# A nanobody against a Planctomycetia helix-turn-helix protein

The surface this nanobody covers combines a helix bearing both charged side chains and leucines with neighbouring loops and strands. It belongs to a helix-turn-helix domain protein from Planctomycetia. All structures and binding outcomes here are computed estimates, and none has been measured.

Target sequence: MTESETEYLTIKAACELLGVSHNTLRSWGAAEKIVEYRHPVNNYRLFRKDDVLELKERLANPQPNKSAPAKQRKAK

Starting nanobody: DVQLQASGGGSVQAGGSLRLSCVASQNVSNFLYLGWYRQVPGSQRERVALIRRSHTEYAGSVEGRFTISRDNAKNSIYLQMNNLKPEDSAVYYCRATDFDVYWGQGTQVTVSS

In silico complex, binder last:
């Protein structure tokens, strides 16, 4: 019986919520921009739903007051 | 611009305790994740502890001995390290992620038997 305390999403469901490709989300997981988990039986990539929703909120609300854009800073 | 300043390393006998601090140049509530990583020479950095808005996670080797915490008023995170072992000796780094990844400078922890 699966515990319901924490909800995890498949890569497909996470990508649908985030509006990004599977390749993009796999790249973010590899860079630890979002924590990637593995299903204990089939080893599929899983993502915590609360992490995905938090990331979605941040992508939809860019930080206008995160100090003026650093002149030479590069985002990946 | 995000800067992270880690401190609190030092030398301690096995079984002892240390508390690491990391001060951010921005509100720590602005980050998706904050965490502590460690690295011994010749190895990859490994995640030791992670704190998000409502949850913490630990590497199995430190669970029950280390505690990560956050103080929003001081823009800081901490790592309380108890019951230290020689294998905990490493350079410790704090890390923050808002979408970009930011690293602090390392602070050396040395645990002697």
């Amino acid at each position: 019986m699966t515990e319901s305390e924490t909800e995890y999403l498949t890569i497909k469901a996470a990508c649908e919520l985030l509006g990004v490709s599977h390749n993009t989300l796999r790249s973010w997981g590899a860079a630890e921009k979002i924590v990637e988990y593995r299903h204990p039986v089939n080893n599929y990539r899983l993502f915590r739903k609360d992490d995905v929703l938090e990331l979605k909120e941040r992508l939809a609300n860019p930080q206008p007051n995160k100090s003026a854009p650093a002149k030479q800073r590069k985002a990946k | 611009d995000v800067q992270l300043q880690a401190s609190g390393g030092g030398s301690v006998q096995a079984g002892g305790s240390l508390r690491l601090s990391c001060v951010a140049s921005q509100n720590v509530s602005n980050f998706l994740y904050l965490g502590w990583y460690r690295q011994v020479p010749g190895s990859q950095r490994e995640r030791v502890a992670l704190i998000r808005r409502s949850h913490t996670e630990y590497a199995g080797s430190v669970e029950g001995r280390f505690t990560i915490s956050r103080d929003n008023a001081k823009n800081s995170i901490y790592l309380q390290m108890n019951n230290l072992k020689p294998e905990d000796s490493a350079v410790y780094y704090c890390r923050a992620t808002d979408f970009d990844v930011y690293w602090g400078q390392g602070t050396q922890v040395t645990v002697s038997s």

Numbering runs sequentially along each chain and follows no antibody scheme. Each mutant is made from, and compared with, the parent sequence, meaning the best design so far. Mutations always refer to the binder, whose recognition loops are CDR1, CDR2 and CDR3.

## The CDRs around the target's strands and loop

What does R52L+Y102F do in CDR2 and CDR3?

Result: The pair is predicted to be harmful and is not kept. In the parent sequence, binder Arg52 forms a salt bridge with target Asp51, hydrogen-bonds to target Tyr37 and lies against the like-charged target Arg48. Binder Tyr102 has no consistent contact. The mutant cannot be placed reliably, so leucine's inability to make those polar bonds is only a possible cause.

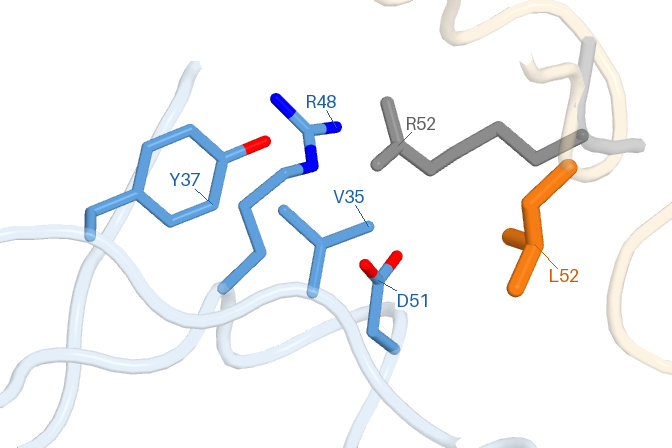
R52L near target Tyr37, Arg48 and Asp51, with the old side chain gray, the new one orange and target residues blue. The close-ups each come from a single predicted structure, whose polar contacts are dashed; some don't hold up in repeat predictions, and the text doesn't count them.

How does Y33R fare in CDR1?

Result: This mutation is predicted to be very harmful and is dropped. Binder Tyr33 rests against target Ile34, Val35 and Asp51, hydrogen-bonding to Asp51 and the Val35 backbone. Arginine yields no dependable binding arrangement. Although it could in principle pair with an aspartate, the site seems to prefer a flat ring tipped with a hydroxyl.

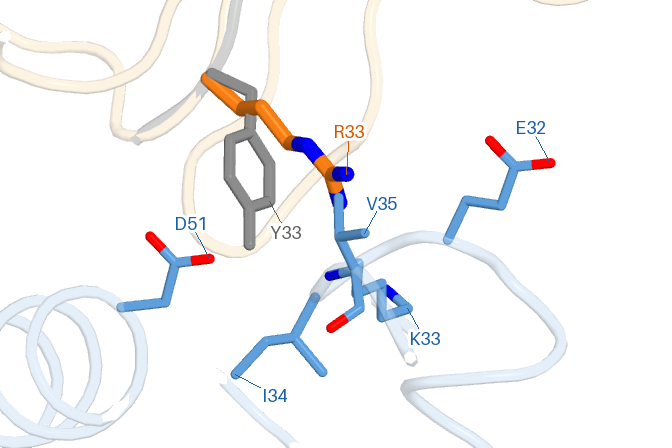
Y33R laid onto the parent's pose, beside target Ile34, Val35 and Asp51.

What happens with E57N+V101P, in CDR2 and CDR3?

Result: The combination is predicted to be harmful, so the parent sequence stays. Binder Glu57 leans on and hydrogen-bonds to target Tyr37, while binder Val101 grazes target Ala31 and Lys33. Neither replacement holds a contact. Binder Arg52 gives up its bond to target Tyr37 and meets Asp50 and Glu54, and binder Leu50 reaches target Val35. Meanwhile binder Thr97 and Phe99 lose contacts with target Lys33. The shorter asparagine or the backbone-restricting proline could be responsible.

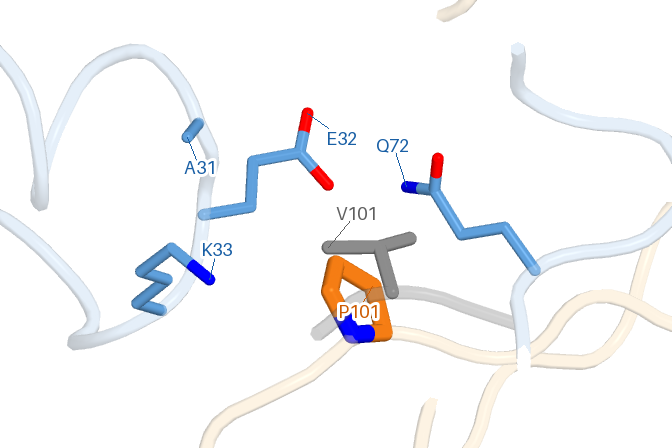
V101P with target Ala31, Glu32, Lys33 and Gln72.

Does R52Y+Y102G, in the same loops, make a difference?

Result: It is predicted to be very harmful and is discarded. No trustworthy complex emerges. Tyrosine cannot reproduce binder Arg52's salt bridge to target Asp51, and glycine may loosen the base of CDR3 even though binder Tyr102 had no steady partner. This mutant cannot separate the two effects.

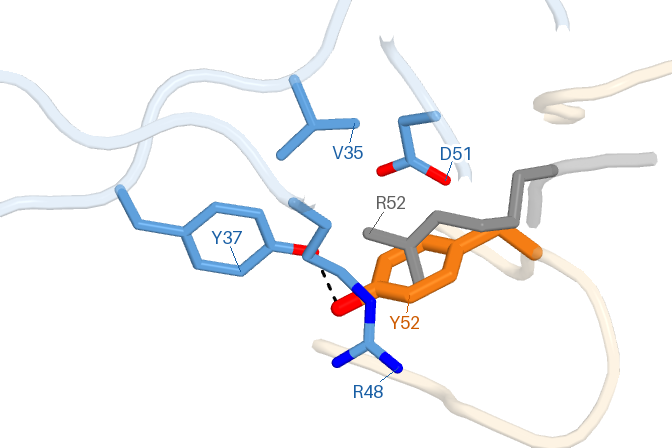
R52Y beside target Val35, Tyr37, Arg48 and Asp51.

What comes of R95G+F99L within CDR3?

Result: Together these mutations are predicted to be very harmful, and the mutant is set aside. Binder Arg95 hydrogen-bonds to the backbone of target Glu32. Binder Phe99 nestles against target Trp28, Leu55 and Leu59, with its backbone bonded to Lys33. Glycine removes the bonding side chain and leucine offers less surface, but the mutant's placement is too uncertain to show which matters.

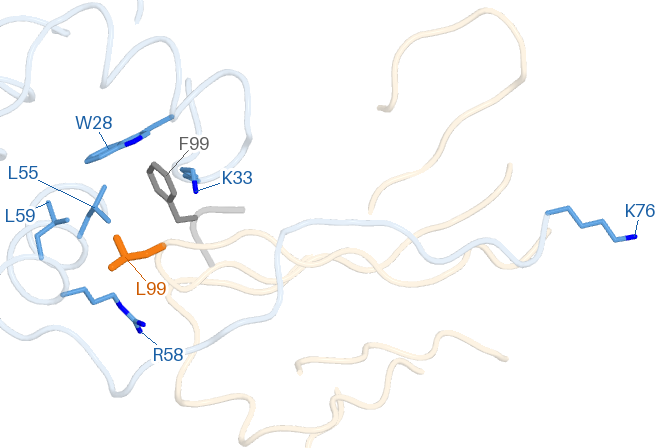
F99L among target Trp28, Lys33, Leu55 and Leu59.

## CDR1, CDR3 and the target's tail

What is the effect of S29I in CDR1?

Result: The mutation is predicted to be harmless but brings no gain, so it is not adopted. Binder Ser29 only brushes target Arg58, and isoleucine finds no lasting partner. The added hydrophobic surface apparently has nothing to cover.

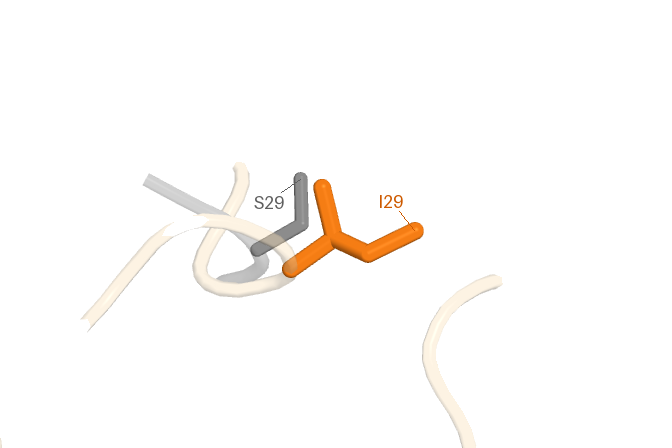
S29I, with no target residue close enough to be drawn.

How does CDR3 respond to F99D?

Result: Aspartate is predicted to be harmful here, and phenylalanine stays. The backbone hydrogen bond to target Lys33 survives, and binder Asp99 gains a salt bridge with Arg73 in the target's C-terminal tail. However, the packing against target Trp28, Leu55 and Leu59 disappears. A charge pair with the tail seems a poor exchange for covering that hydrophobic patch.

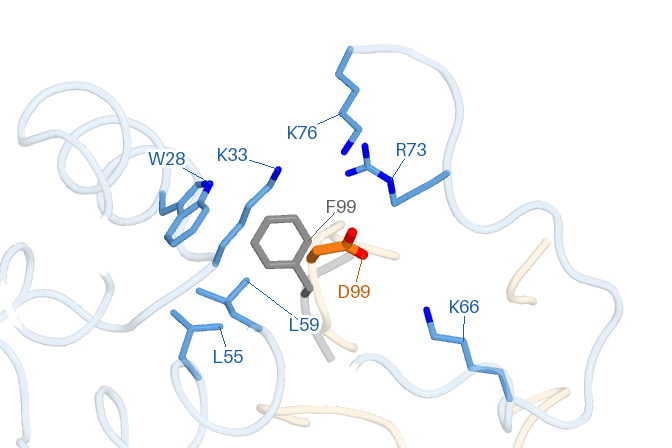
F99D with target Trp28, Lys33, Leu55, Leu59 and Arg73.

What does Q26Y change at the start of CDR1?

Result: This mutation is predicted to be harmless, with no advantage, and the parent sequence stands. Binder Gln26 has no regular contact. In the mutant the nanobody shifts, and its Tyr26 and Val2 both meet target Lys66. These peripheral contacts with the tail appear to add little.

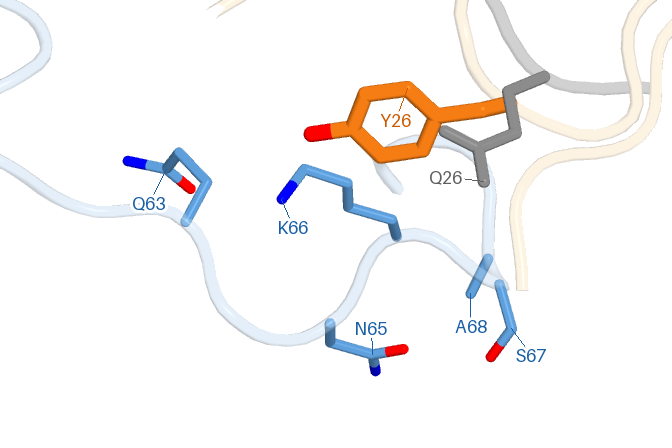
Q26Y near target Asn65, Lys66 and Ser67.

And D100W in CDR3?

Result: Tryptophan is predicted to be harmless but no better, so it is not retained. Binder Asp100 skims target Lys33 and Arg73, whereas Trp100 spreads over target Ser67, Ala68, Pro69 and Gln72. Binder Arg95, Asp98 and Val101 gain contacts with target Glu32, Lys66 and Gln72, respectively, but binder Phe99 loses its backbone bond to target Lys33. That loss may offset the gains, or the tail may be too mobile to reward them.

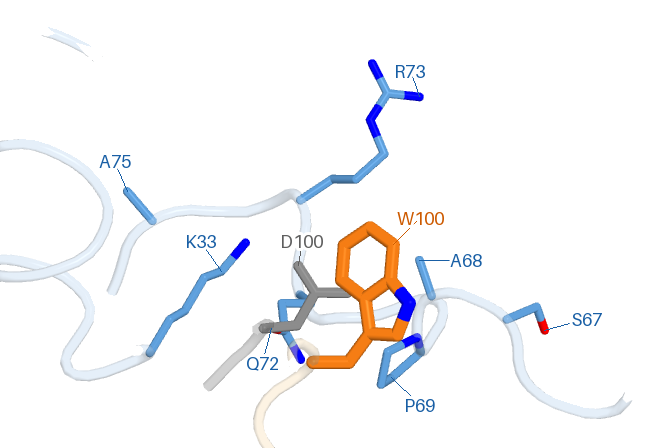
D100W alongside target Ser67, Ala68, Pro69 and Gln72.

## The region around target Val35 and Asp51

How does Y33W+D98V, spanning CDR1 and CDR3, turn out?

Result: The pair is predicted to be very harmful and goes no further. Tryptophan lacks the hydroxyl of binder Tyr33, which sits where that residue bonds to target Val35 and Asp51. Valine removes the charge of binder Asp98, which lightly touches target Arg58. With no reliable model of the complex, the new contacts are unknown.

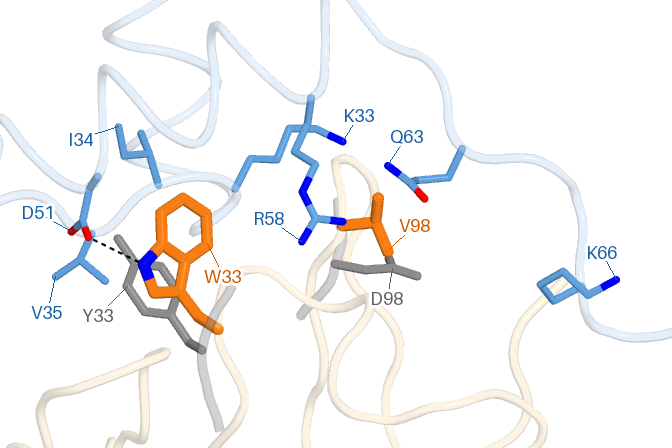
Y33W+D98V with target Ile34, Val35, Asp51 and Arg58.

What does Y33W do alone?

Result: By itself it is predicted to be harmful, so tyrosine remains. Binder Trp33 still touches target Val35 but loses both hydrogen bonds and the packing against target Ile34 and Asp51. The nanobody shifts, its Arg52 no longer resting on target Arg48 and its Arg95 settling against target Glu32. An aromatic ring alone seems insufficient. The larger penalty of Y33W+D98V suggests that D98V adds harm in that pairing.

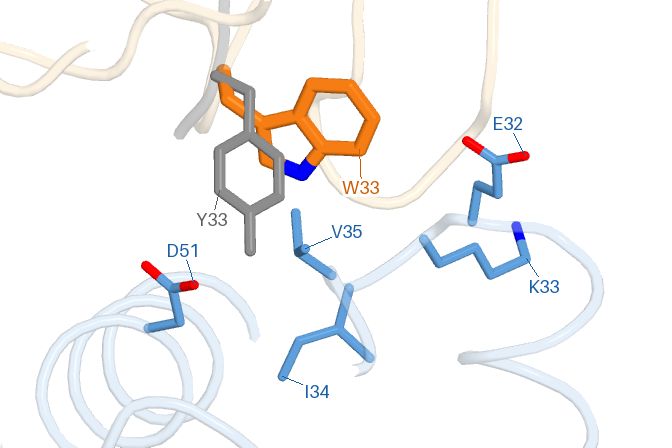
Y33W beside target Ile34, Val35 and Asp51.

What about Y33W+R52P, across CDR1 and CDR2?

Result: This combination is predicted to be very harmful and is rejected. Both original binder residues bond to target Asp51, and without them no credible pose is found. Since Y33W alone costs less, proline probably adds damage, by removing the salt bridge or by constraining CDR2.

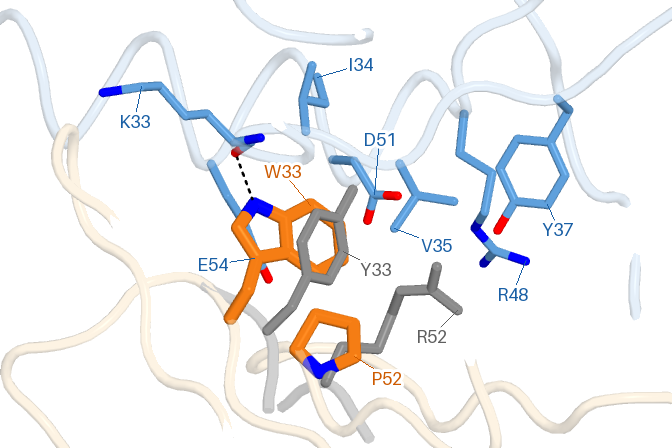
Y33W+R52P near target Val35, Tyr37, Arg48 and Asp51.

## The face of the target's helix and its surroundings

What follows from R52Q+R53M in CDR2?

Result: Replacing both arginines this way is predicted to be harmful, and the parent sequence is unchanged. Binder Arg52 and Arg53 form salt bridges with target Asp51 and Glu54, respectively. Gln52 instead hydrogen-bonds to target Arg48, and Met53 makes no stable contact. Binder His55 also loses its bond to target Arg48, and binder Thr97 its contact with target Lys33. Easing repulsion near target Arg48 and Arg58 apparently does not repay CDR2's loss of both acidic partners.

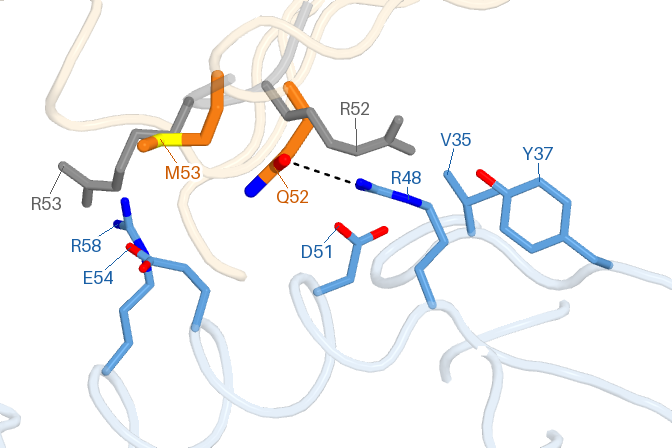
R52Q+R53M with target Arg48, Asp51, Glu54 and Arg58.

How does L32F play out in CDR1?

Result: The mutation is predicted to be helpful, and this mutant becomes the parent sequence. Binder Leu32 touches only target Glu54, whereas Phe32 lies against target Ile34, Asp51, Glu54, Leu55 and Arg58. The broader ring probably fills space along the helix, covering hydrophobic residues and the carbon stems of charged ones. Binder Tyr33 and Arg95 add packing against target Lys33 and Glu32, respectively. Binder Arg53 gains a salt bridge with target Glu57, while binder Arg52 stops leaning on target Arg48.

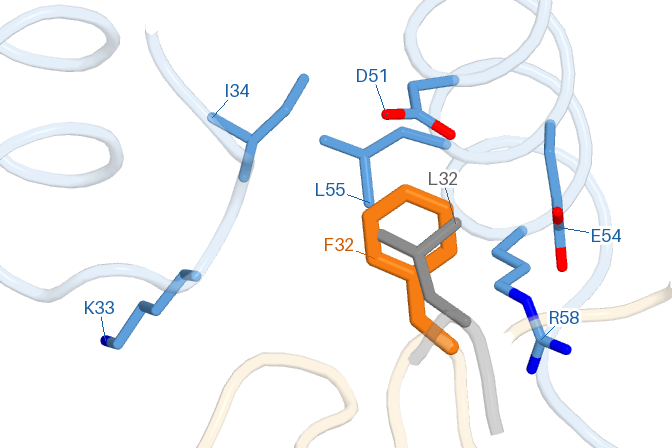
L32F among target Ile34, Asp51, Glu54, Leu55 and Arg58.

What does H55R do in CDR2?

Result: Arginine is predicted to be helpful and joins L32F in the parent sequence. Binder His55 touches and hydrogen-bonds to target Arg48. Arg55 keeps the packing, loses that bond and forms a salt bridge with target Asp51, which plausibly outweighs the like charge nearby. Binder Arg52 moves clear of target Arg48, bonding to the Asp50 backbone and resting against Glu54. The binder's framework Tyr37 gains packing against target Glu32, although binder Arg53 loses its bridge to target Glu57.

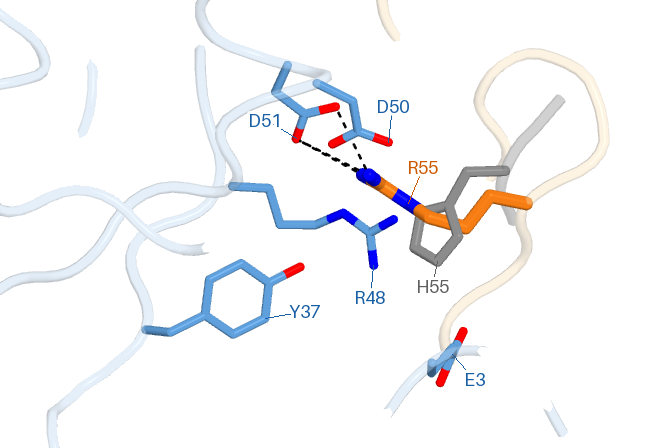
H55R beside target Tyr37, Arg48, Asp50 and Asp51.

How does R52Y+F99L fare in CDR2 and CDR3?

Result: The pair is predicted to be helpful, and both mutations enter the parent sequence. Binder Arg52 has salt bridges to target Asp50 and Asp51, whereas Tyr52 lies against target Glu54 and hydrogen-bonds to it. Binder Leu99 keeps the contact with target Leu59 and the backbone bond to Lys33, giving up Trp28, Leu55 and Arg58. The pose shifts, and binder Asp98 loses a salt bridge with target Arg58.

These contacts do not readily explain the gain, and neither mutation can take sole credit. Each appeared earlier in a pair predicted to be very harmful, but alongside a glycine mutation and without Phe32 or Arg55. Perhaps binder Arg55, by pairing with target Asp51, now frees position 52 for another role.

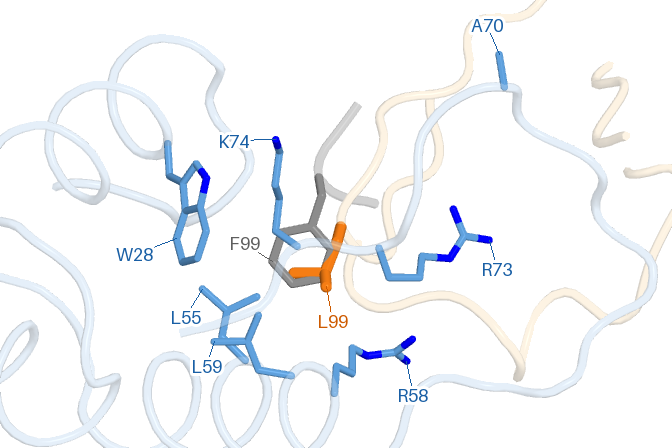
F99L with target Trp28, Leu55, Arg58 and Leu59.

What is the effect of D100N in CDR3?

Result: The change is predicted to be harmless, without benefit, and is not carried forward. Binder Asp100 makes only glancing contact with target Pro69 and Lys71. The nanobody shifts, and Asn100 has no persistent partner, suggesting that the charge here matters little.

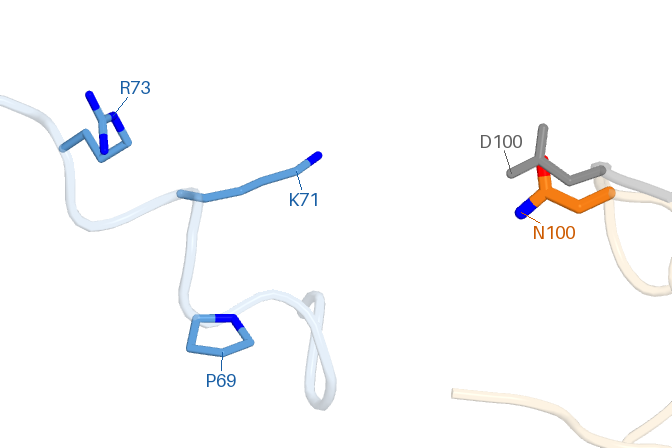
D100N near target Pro69, Lys71 and Arg73.

## The whole interface

The best design carries L32F+R52Y+H55R+F99L. It is predicted to bind far better than the starting nanobody, with moderate confidence in the modelled interface.

Final sequence: DVQLQASGGGSVQAGGSLRLSCVASQNVSNFFYLGWYRQVPGSQRERVALIYRSRTEYAGSVEGRFTISRDNAKNSIYLQMNNLKPEDSAVYYCRATDLDVYWGQGTQVTVSS

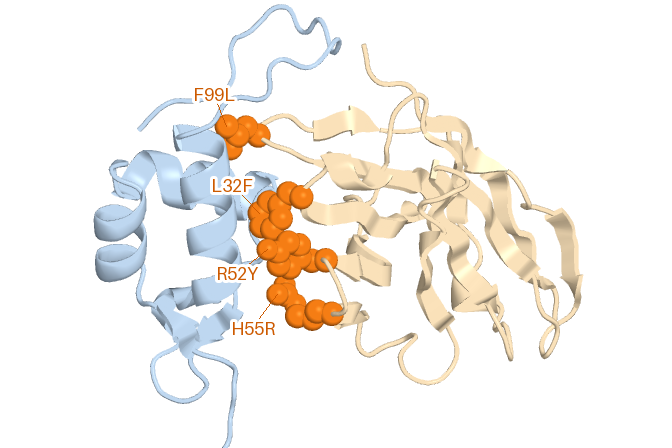
The whole final complex, with the target pale blue, the binder pale orange and side chains that differ from the start as orange spheres.

The predictions favor neighbouring aromatic residues in CDR1: phenylalanine at binder position 32 to cover the helix, and tyrosine at 33 to bond with target Asp51 and the Val35 backbone. In CDR2, they favor polar partners for the target's acids, with binder Arg55 meeting target Asp51, and binder Tyr52 and Arg53 meeting target Glu54. Binder position 99 suits a hydrophobic side chain against target Leu59.

Around this core, the best design keeps binder Tyr37, Arg47 and Arg95 on target Glu32, binder Glu57 on target Tyr37, and the backbone of binder Asn30 and Phe31 on target Arg58. None of these is tested by a single mutation.

The predictions discourage arginine or tryptophan at binder position 33, aspartate at 99, and stripping CDR2 of both Arg52 and Arg53. Every pair that introduces glycine or proline also fares poorly, though these mutations are never tried alone. Extra bulk at positions 26, 29 and 100 brings no expected gain, even when it reaches the target's tail.